Scientist: How does a nanobody grip a protein surface that mixes exposed greasy side chains, acidic groups and backbone in need of hydrogen-bond partners? The target is a DUF397 domain-containing protein from Streptomyces, or possibly one domain of it.

Target sequence: MKLFDVPSLWHVRLTGGGLVHVWADGYSIDGGCYVFDVLATASLEYQAGVAVTAKTPTDPERVCVAVARIPASAVEELHTAGIGPERSCDCSDD

Starting nanobody sequence: QVQLVESGGGSVQAGGSLRLSCAASGSTSRISAVGWFRQAPGKEREGVAALIVATGTTYYADSVKGRFTVSLDNAKNTVYLQMNSLKPEDTALYYCAAKVLVPVSPTSVRPAIYWGQGTQVTVSA

The predicted pose of the binder on its target:
């Protein structure tokens, strides 16, 4: 399973035409923002210095940590590149 | 809902080559990474090779670096594992796997891993 521990690349298209690349395990929408996070191992001391978005039920040192927060009003579209002949990710070549 | 079907396994003498294929179907646009894992009898399943779809970046287990190559044919929804210079210790059941980004609620997306059934590779001395 270690080979799949690398976060996924998200392409976030902004309403102004820009593109942001975010490496994250996933996202949640909170307070009008997309909050991208990664699952990480972090001591309780380290957690005080980062934005913890979720805690696991069974291990207090396995937490989700925010890596980006983007206002939903600024996001036109977001995705990660997939596979398939019918799918064209306009931003996949960047 | 992603389905993965492996093929290309078989028997080969040490030093030989095989190419495994993994055909993906279903919600393939949600696949963010693909990879190959293997399990030998009496051992734990181990990662062999992975490919990040968005960037084409590849990762390999140290035991296969320089001998194995993972690749993706996006037009065919097919992932390959080219295995060269095969050794008896490469004998295992090989699994294709996909990391799929799943909407788990209207407001959140989480990763999940889908597995194929496996294809046997046997390398004789």
């Amino acid at each position: 399973m270690k080979l799949f521990d690398v976060p996924s690349l998200w392409h976030v298209r902004l309403t102004g035409g820009g593109l942001v690349h975010v490496w994250a395990d996933g996202y949640s929408i909170d307070g009008g923002c997309y909050v991208f996070d990664v699952l990480a191992t972090a001591s309780l001391e380290y957690q005080a210095g980062v934005a913890v978005t979720a805690k696991t039920p069974t291990d207090p040192e396995r937490v989700c940590v925010a890596v980006a927060r983007i206002p939903a009003s600024a996001v036109e579209e977001l995705h990660t590149a997939g596979i398939g002949p019918e799918r064209s990710c306009d931003c996949s070549d960047d | 809902q992603v389905q993965l079907v492996e093929s290309g396994g078989g028997s080969v003498q040490a030093g030989g080559s095989l190419r495994l294929s993994c055909a993906a179907s279903g919600s393939t646009s949600r696949i963010s990474a693909v990879g190959w894992f293997r399990q030998a009898p009496g051992k734990e399943r181990e990662g062999v090779a992975a490919l990040i779809v968005a960037t084409g970046t590849t990762y390999y287990a140290d035991s296969v670096k320089g001998r194995f190559t993972v690749s993706l044919d996006n037009a065919k929804n097919t992932v390959y594992l080219q295995m060269n210079s095969l050794k008896p210790e490469d004998t295992a059941l090989y699994y294709c796997a996909a990391k799929v980004l799943v909407p788990v609620s209207p407001t959140s997306v989480r990763p999940a891993i889908y597995w194929g059934q496996g294809t046997q590779v046997t390398v004789s001395a």

Colleague: The structures here are all computed, and each effect on binding comes from a calculation on the interface rather than an experiment. Residues are numbered sequentially along each chain, not by an antibody scheme. Each trial is compared with the working design, the best one so far.

Scientist: Take S29L, in the binder's CDR1. The serine lies against target R87.

Colleague: Predicted binding is greatly reduced, and no reliable pose emerges. A bulky hydrocarbon may fit poorly beside that charged loop residue.

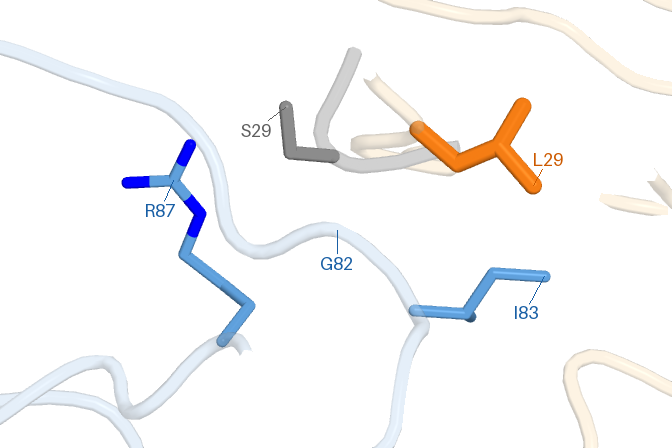
S29L laid onto the earlier design's pose near target G82, I83 and R87, with the old side chain gray, the new one orange and target residues blue. Dashes in these pictures mark polar contacts in a single prediction; only those that persist from model to model count as bonds in the text.

Scientist: What about A97L in CDR3, where alanine touches target F4?

Colleague: The predicted effect is negative, and the binder's placement becomes uncertain. Several binder side chains already surround F4, so there may be no room for leucine.

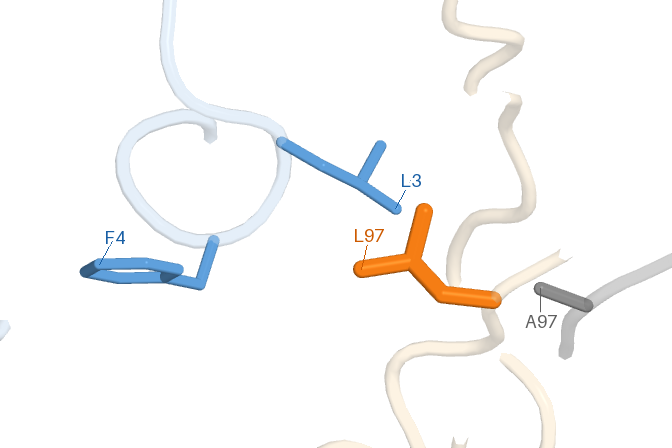
A97L with target L3 and F4.

Scientist: Binder I31, in CDR1, rests on target I83. How does I31L fare?

Colleague: It is less likely to bind, by the model, and has no dependable pose. The two side chains are isomers, so shape probably matters here more than greasiness.

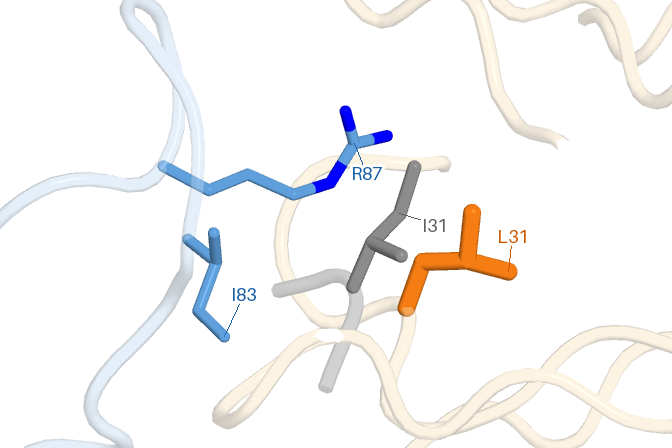
I31L with target I83 and R87.

Scientist: Suppose S29V comes together with K99L. Binder S29 touches target R87, while K99 in CDR3 lies on target F4 and hydrogen-bonds to the backbone of F4 and V6.

Colleague: The pair has a strongly negative predicted effect and leaves the pose unresolved. Leucine cannot replace the lysine's hydrogen bonds, but position 29 has already proved sensitive, so either mutation could be responsible.

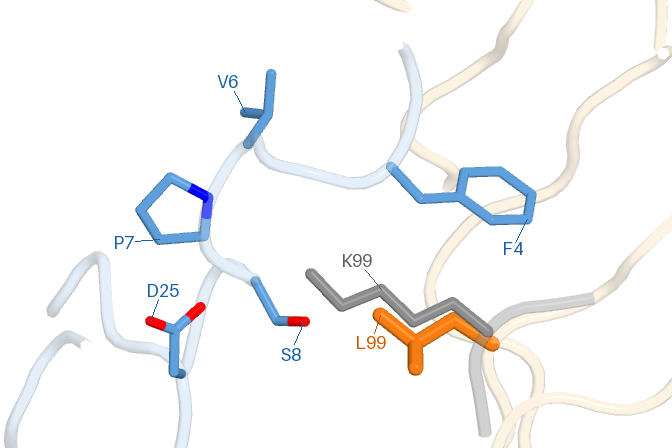
K99L laid onto the earlier design's pose, with target F4, V6, P7, S8 and D25.

Scientist: In CDR1, binder S32 hydrogen-bonds to target S8. What does S32D do?

Colleague: Predicted binding is improved, and this becomes the working design. The aspartate keeps the hydrogen bond and also packs against S8. Its longer reach and carboxylate probably make it a better partner for the serine.

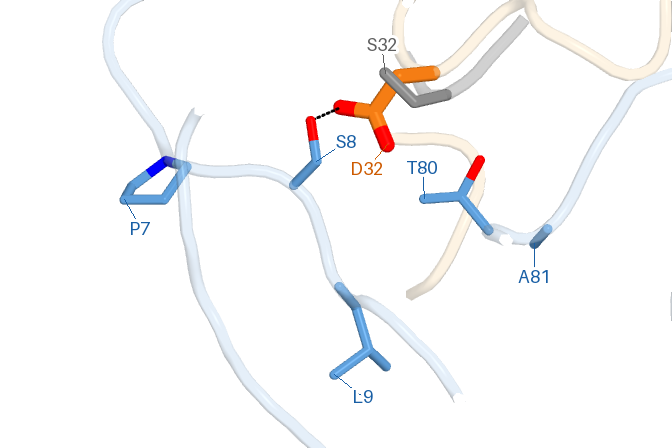
S32D with target P7, S8, L9, T80 and A81.

Scientist: Binder V109, in CDR3, sits against target W10 and Y27 and pairs its backbone with that of Y27. And with V109P?

Colleague: Predicted binding is sharply reduced, with no trustworthy pose. Proline lacks an amide hydrogen and restricts the backbone, so it probably disrupts the pairing with the target strand.

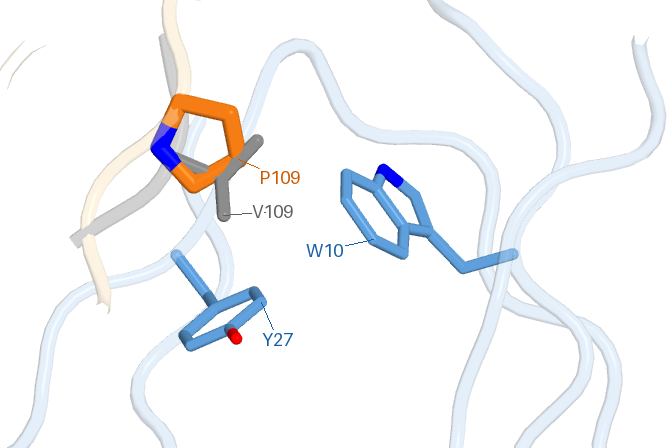
V109P with target W10 and Y27.

Scientist: Then V109I, at the same contact with target W10 and Y27?

Colleague: The predicted effect is negative. Isoleucine keeps both the packing and the backbone bond, so the contacts don't explain the loss. The space may simply fit valine closely.

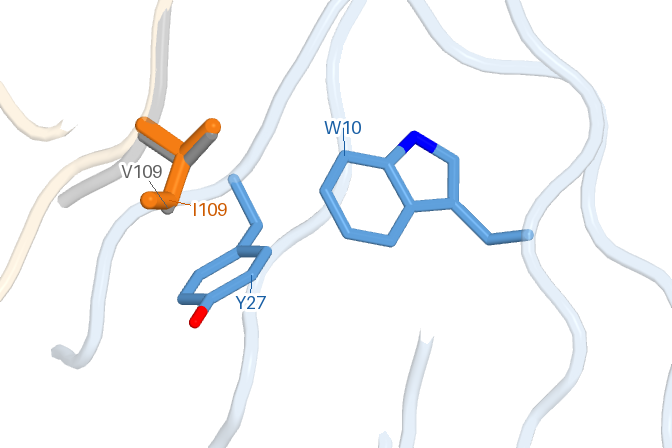
V109I with target W10 and Y27.

Scientist: Binder L101 in CDR3 reaches target S8, W10 and T80. What happens with L101I?

Colleague: Predicted binding is reduced. Isoleucine holds on to W10 but loses S8 and T80. Branching nearer the backbone probably keeps it from spanning the patch as leucine does.

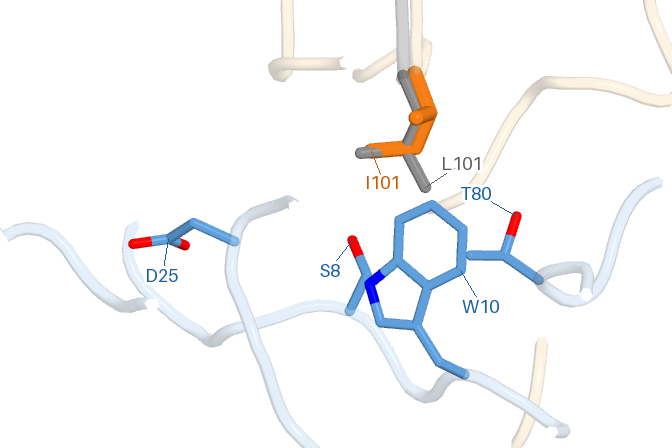
L101I with target S8, W10, D25 and T80.

Scientist: How about Y59F in CDR2, where the tyrosine leans on target V6?

Colleague: Predicted binding is essentially unchanged, so the working design keeps tyrosine. Phenylalanine still touches V6, which suggests the hydroxyl contributes little.

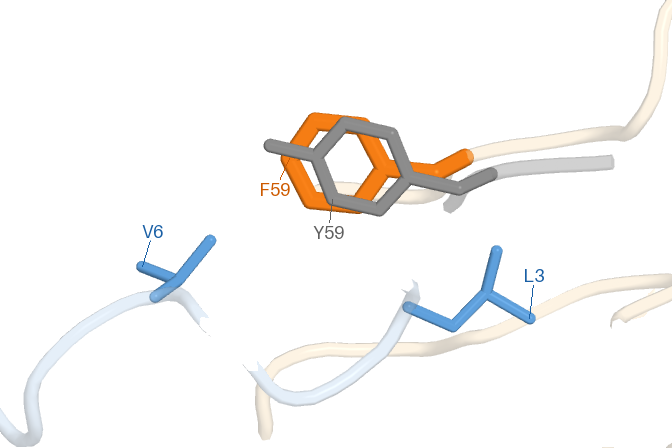
Y59F with target L3 and V6.

Scientist: Back at the leucine touching target S8, W10 and T80, what of L101R?

Colleague: By the model, that variant is less likely to bind. Arginine packs on W10 and T80 and hydrogen-bonds to T80. Binder D32 also gains a hydrogen bond to T80, and binder K99 a salt bridge to target D25. These gains don't account for the outcome, though burying a charge beside tryptophan may cost more than they repay.

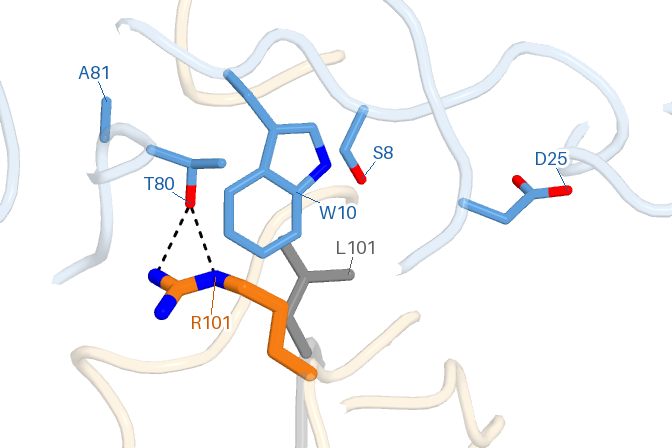
L101R with target S8, W10, D25, T80 and A81.

Scientist: Binder I31 still rests on target I83. What does I31F give?

Colleague: The predicted effect is positive, and F31 joins D32 in the working design. Its contact with I83 is now a hydrogen bond between backbones. Binder R30 gains a bond to the backbone of target G82, and D32 packs against and bonds to target T80, while L101 loses target S8. The ring may help by reseating CDR1, something leucine apparently cannot do.

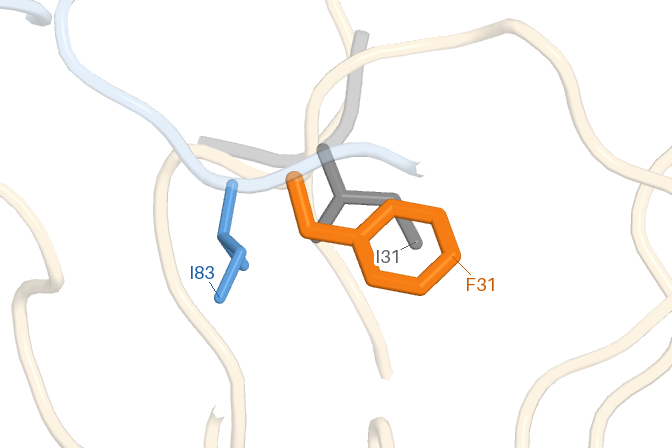
I31F with target I83.

Scientist: Consider S108R in CDR3, where serine sits against target S28.

Colleague: The predicted effect is negative and large. Arginine only grazes the target's Y27, S28, A54 and C64. A long, charged side chain probably finds neither a snug fit nor a charge partner there.

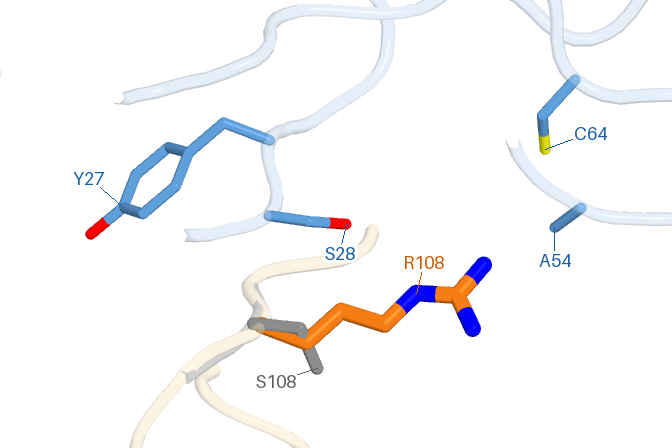
S108R with target Y27, S28, A54 and C64.

Scientist: The binder's own A54, in CDR2, touches target L9. How does A54S turn out?

Colleague: It is much less likely to bind, by the model. Serine contacts target A81 instead of L9. Binder K99 gains a bond to the backbone of target F4 and I113 reaches target M1, but R30, F31 and D32 lose their bonds to target G82, I83 and T80. A hydroxyl at this nonpolar spot seems to unsettle neighbouring CDR1.

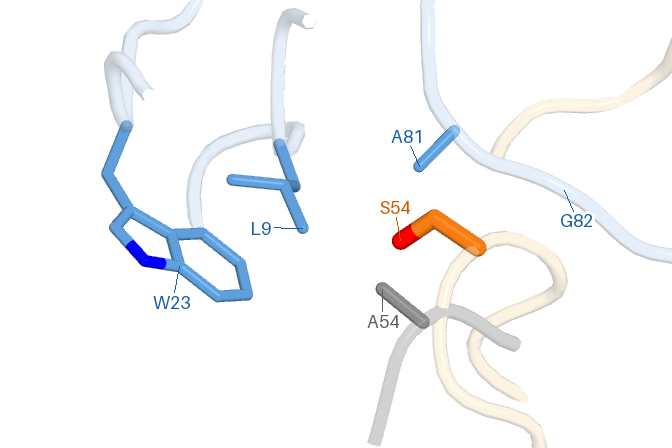
A54S with target L9, W23, A81 and G82.

Scientist: Binder D32 now packs against and hydrogen-bonds to target S8 and T80. What about D32S, restoring the original residue?

Colleague: Predicted binding is heavily reduced. Serine keeps S8 but loses T80, and the bonds from binder R30 and F31 to the target backbone go too. Binder T28 and N77 regain their starting contacts with target I83 and G84. I infer that aspartate helps hold CDR1 in its new seat.

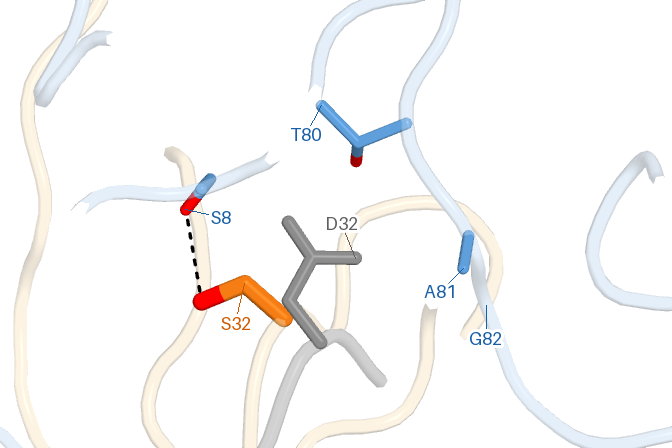
D32S with target S8, T80, A81 and G82.

Scientist: Take Y59P together with S108L. The binder's tyrosine touches target V6, and its serine target S28.

Colleague: Together they make binding more likely, by the model, and both enter the working design. P59 lies against target L3, and L108 stays on S28. Binder A54 adds contact with target W23, and K99 bonds to the backbone of F4. Closer nonpolar packing may be the reason, but neither mutation appears alone, so the credit can't be assigned.

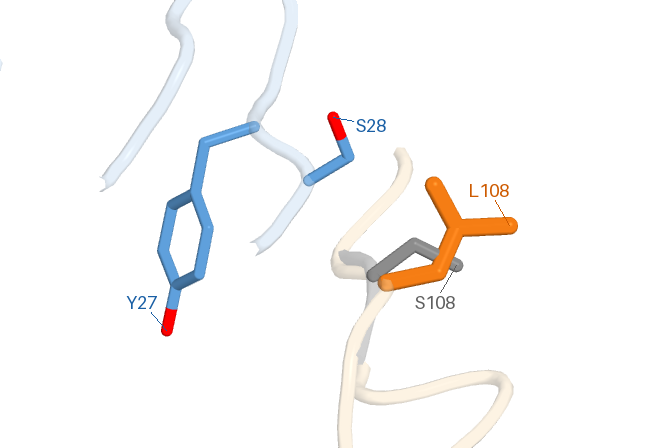
S108L with target Y27 and S28.

Scientist: In CDR3, binder R110 forms a salt bridge with target D37. And R110K?

Colleague: The predicted effect is negative. Lysine keeps the charge but makes no lasting contact with the target. Arginine's reach and broad guanidinium group probably matter for engaging D37.

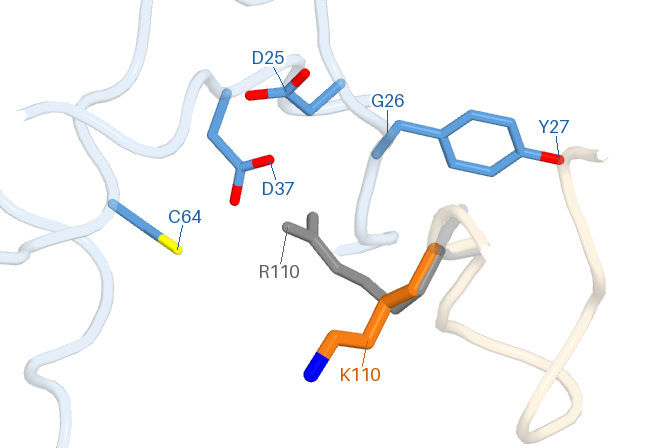
R110K with target D25, G26, Y27, D37 and C64.

Scientist: What comes of I113V in CDR3, where isoleucine touches target F4?

Colleague: Predicted binding stays about level, and the working design retains isoleucine. Valine contacts F4 and also target M1, so either branched side chain seems adequate.

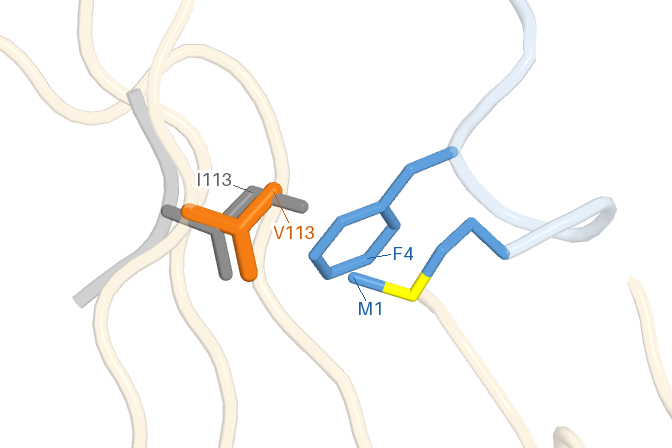
I113V with target M1 and F4.

Scientist: And V109F, replacing the valine that packs on target W10 and Y27 and pairs with the Y27 backbone?

Colleague: Predicted binding is greatly reduced, and no convincing pose is found. The ring probably overfills the space by those aromatic residues, which would agree with the smaller loss for isoleucine.

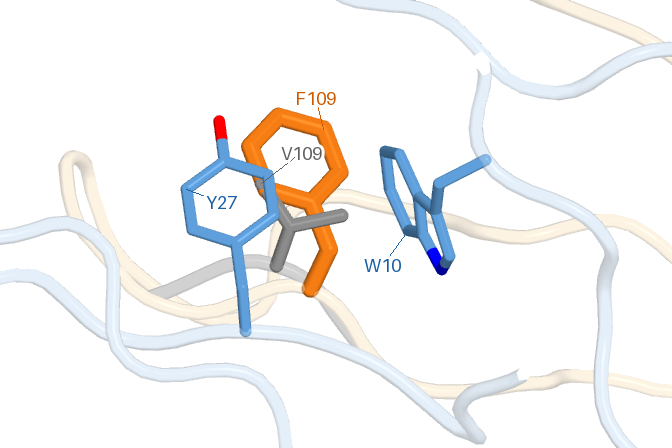
V109F with target W10 and Y27.

Scientist: Which design is best overall?

Colleague: The one carrying I31F, S32D, Y59P and S108L. Its predicted binding is greatly improved over the start, and its modelled interface is confident.

Final sequence: QVQLVESGGGSVQAGGSLRLSCAASGSTSRFDAVGWFRQAPGKEREGVAALIVATGTTPYADSVKGRFTVSLDNAKNTVYLQMNSLKPEDTALYYCAAKVLVPVSPTLVRPAIYWGQGTQVTVSA

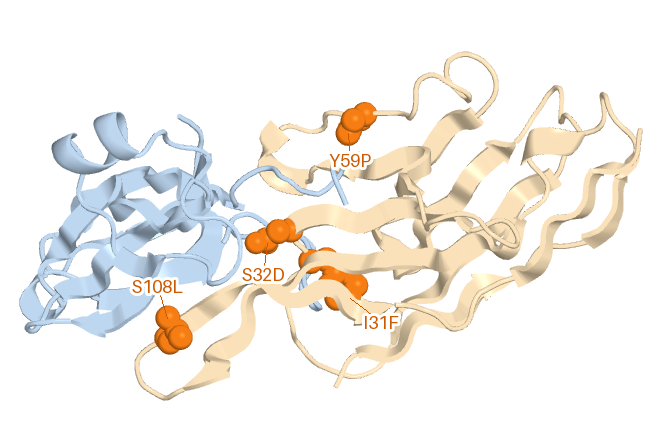
The whole final complex, with the target pale blue, the binder pale orange and side chains that differ from the start as orange spheres.

Scientist: So what does this target want from a binder?

Colleague: The predictions favor a nonpolar cradle for the target's M1, L3 and F4, built from binder A33, F37, A50, P59, A97, I113 and W115, with K99 bonding to the target backbone alongside. Position 97 does better with alanine than leucine, while 113 tolerates valine.

In CDR1, they favor aspartate at 32, bridging target S8 and T80, and phenylalanine at 31, with R30 and F31 bonding to the backbone of target G82 and I83. Nearby, target L9 and W23 suit a small nonpolar residue at binder position 54.

In CDR3, they favor leucine at 101 against target W10 and T80, valine at 109 against W10 and Y27, and arginine at 110 for D37. The backbones of binder T107 and V109 pair with target I29 and Y27. Leucine at 108 and proline at 59 are supported only as a pair.

The predictions argue against leucine at binder positions 29 and 31, serine at 32 and 54, arginine at 101 and 108, and proline or extra bulk at 109. Even close substitutes, such as isoleucine at 101 or lysine at 110, reduce predicted binding, so shape seems to count here as much as chemical class.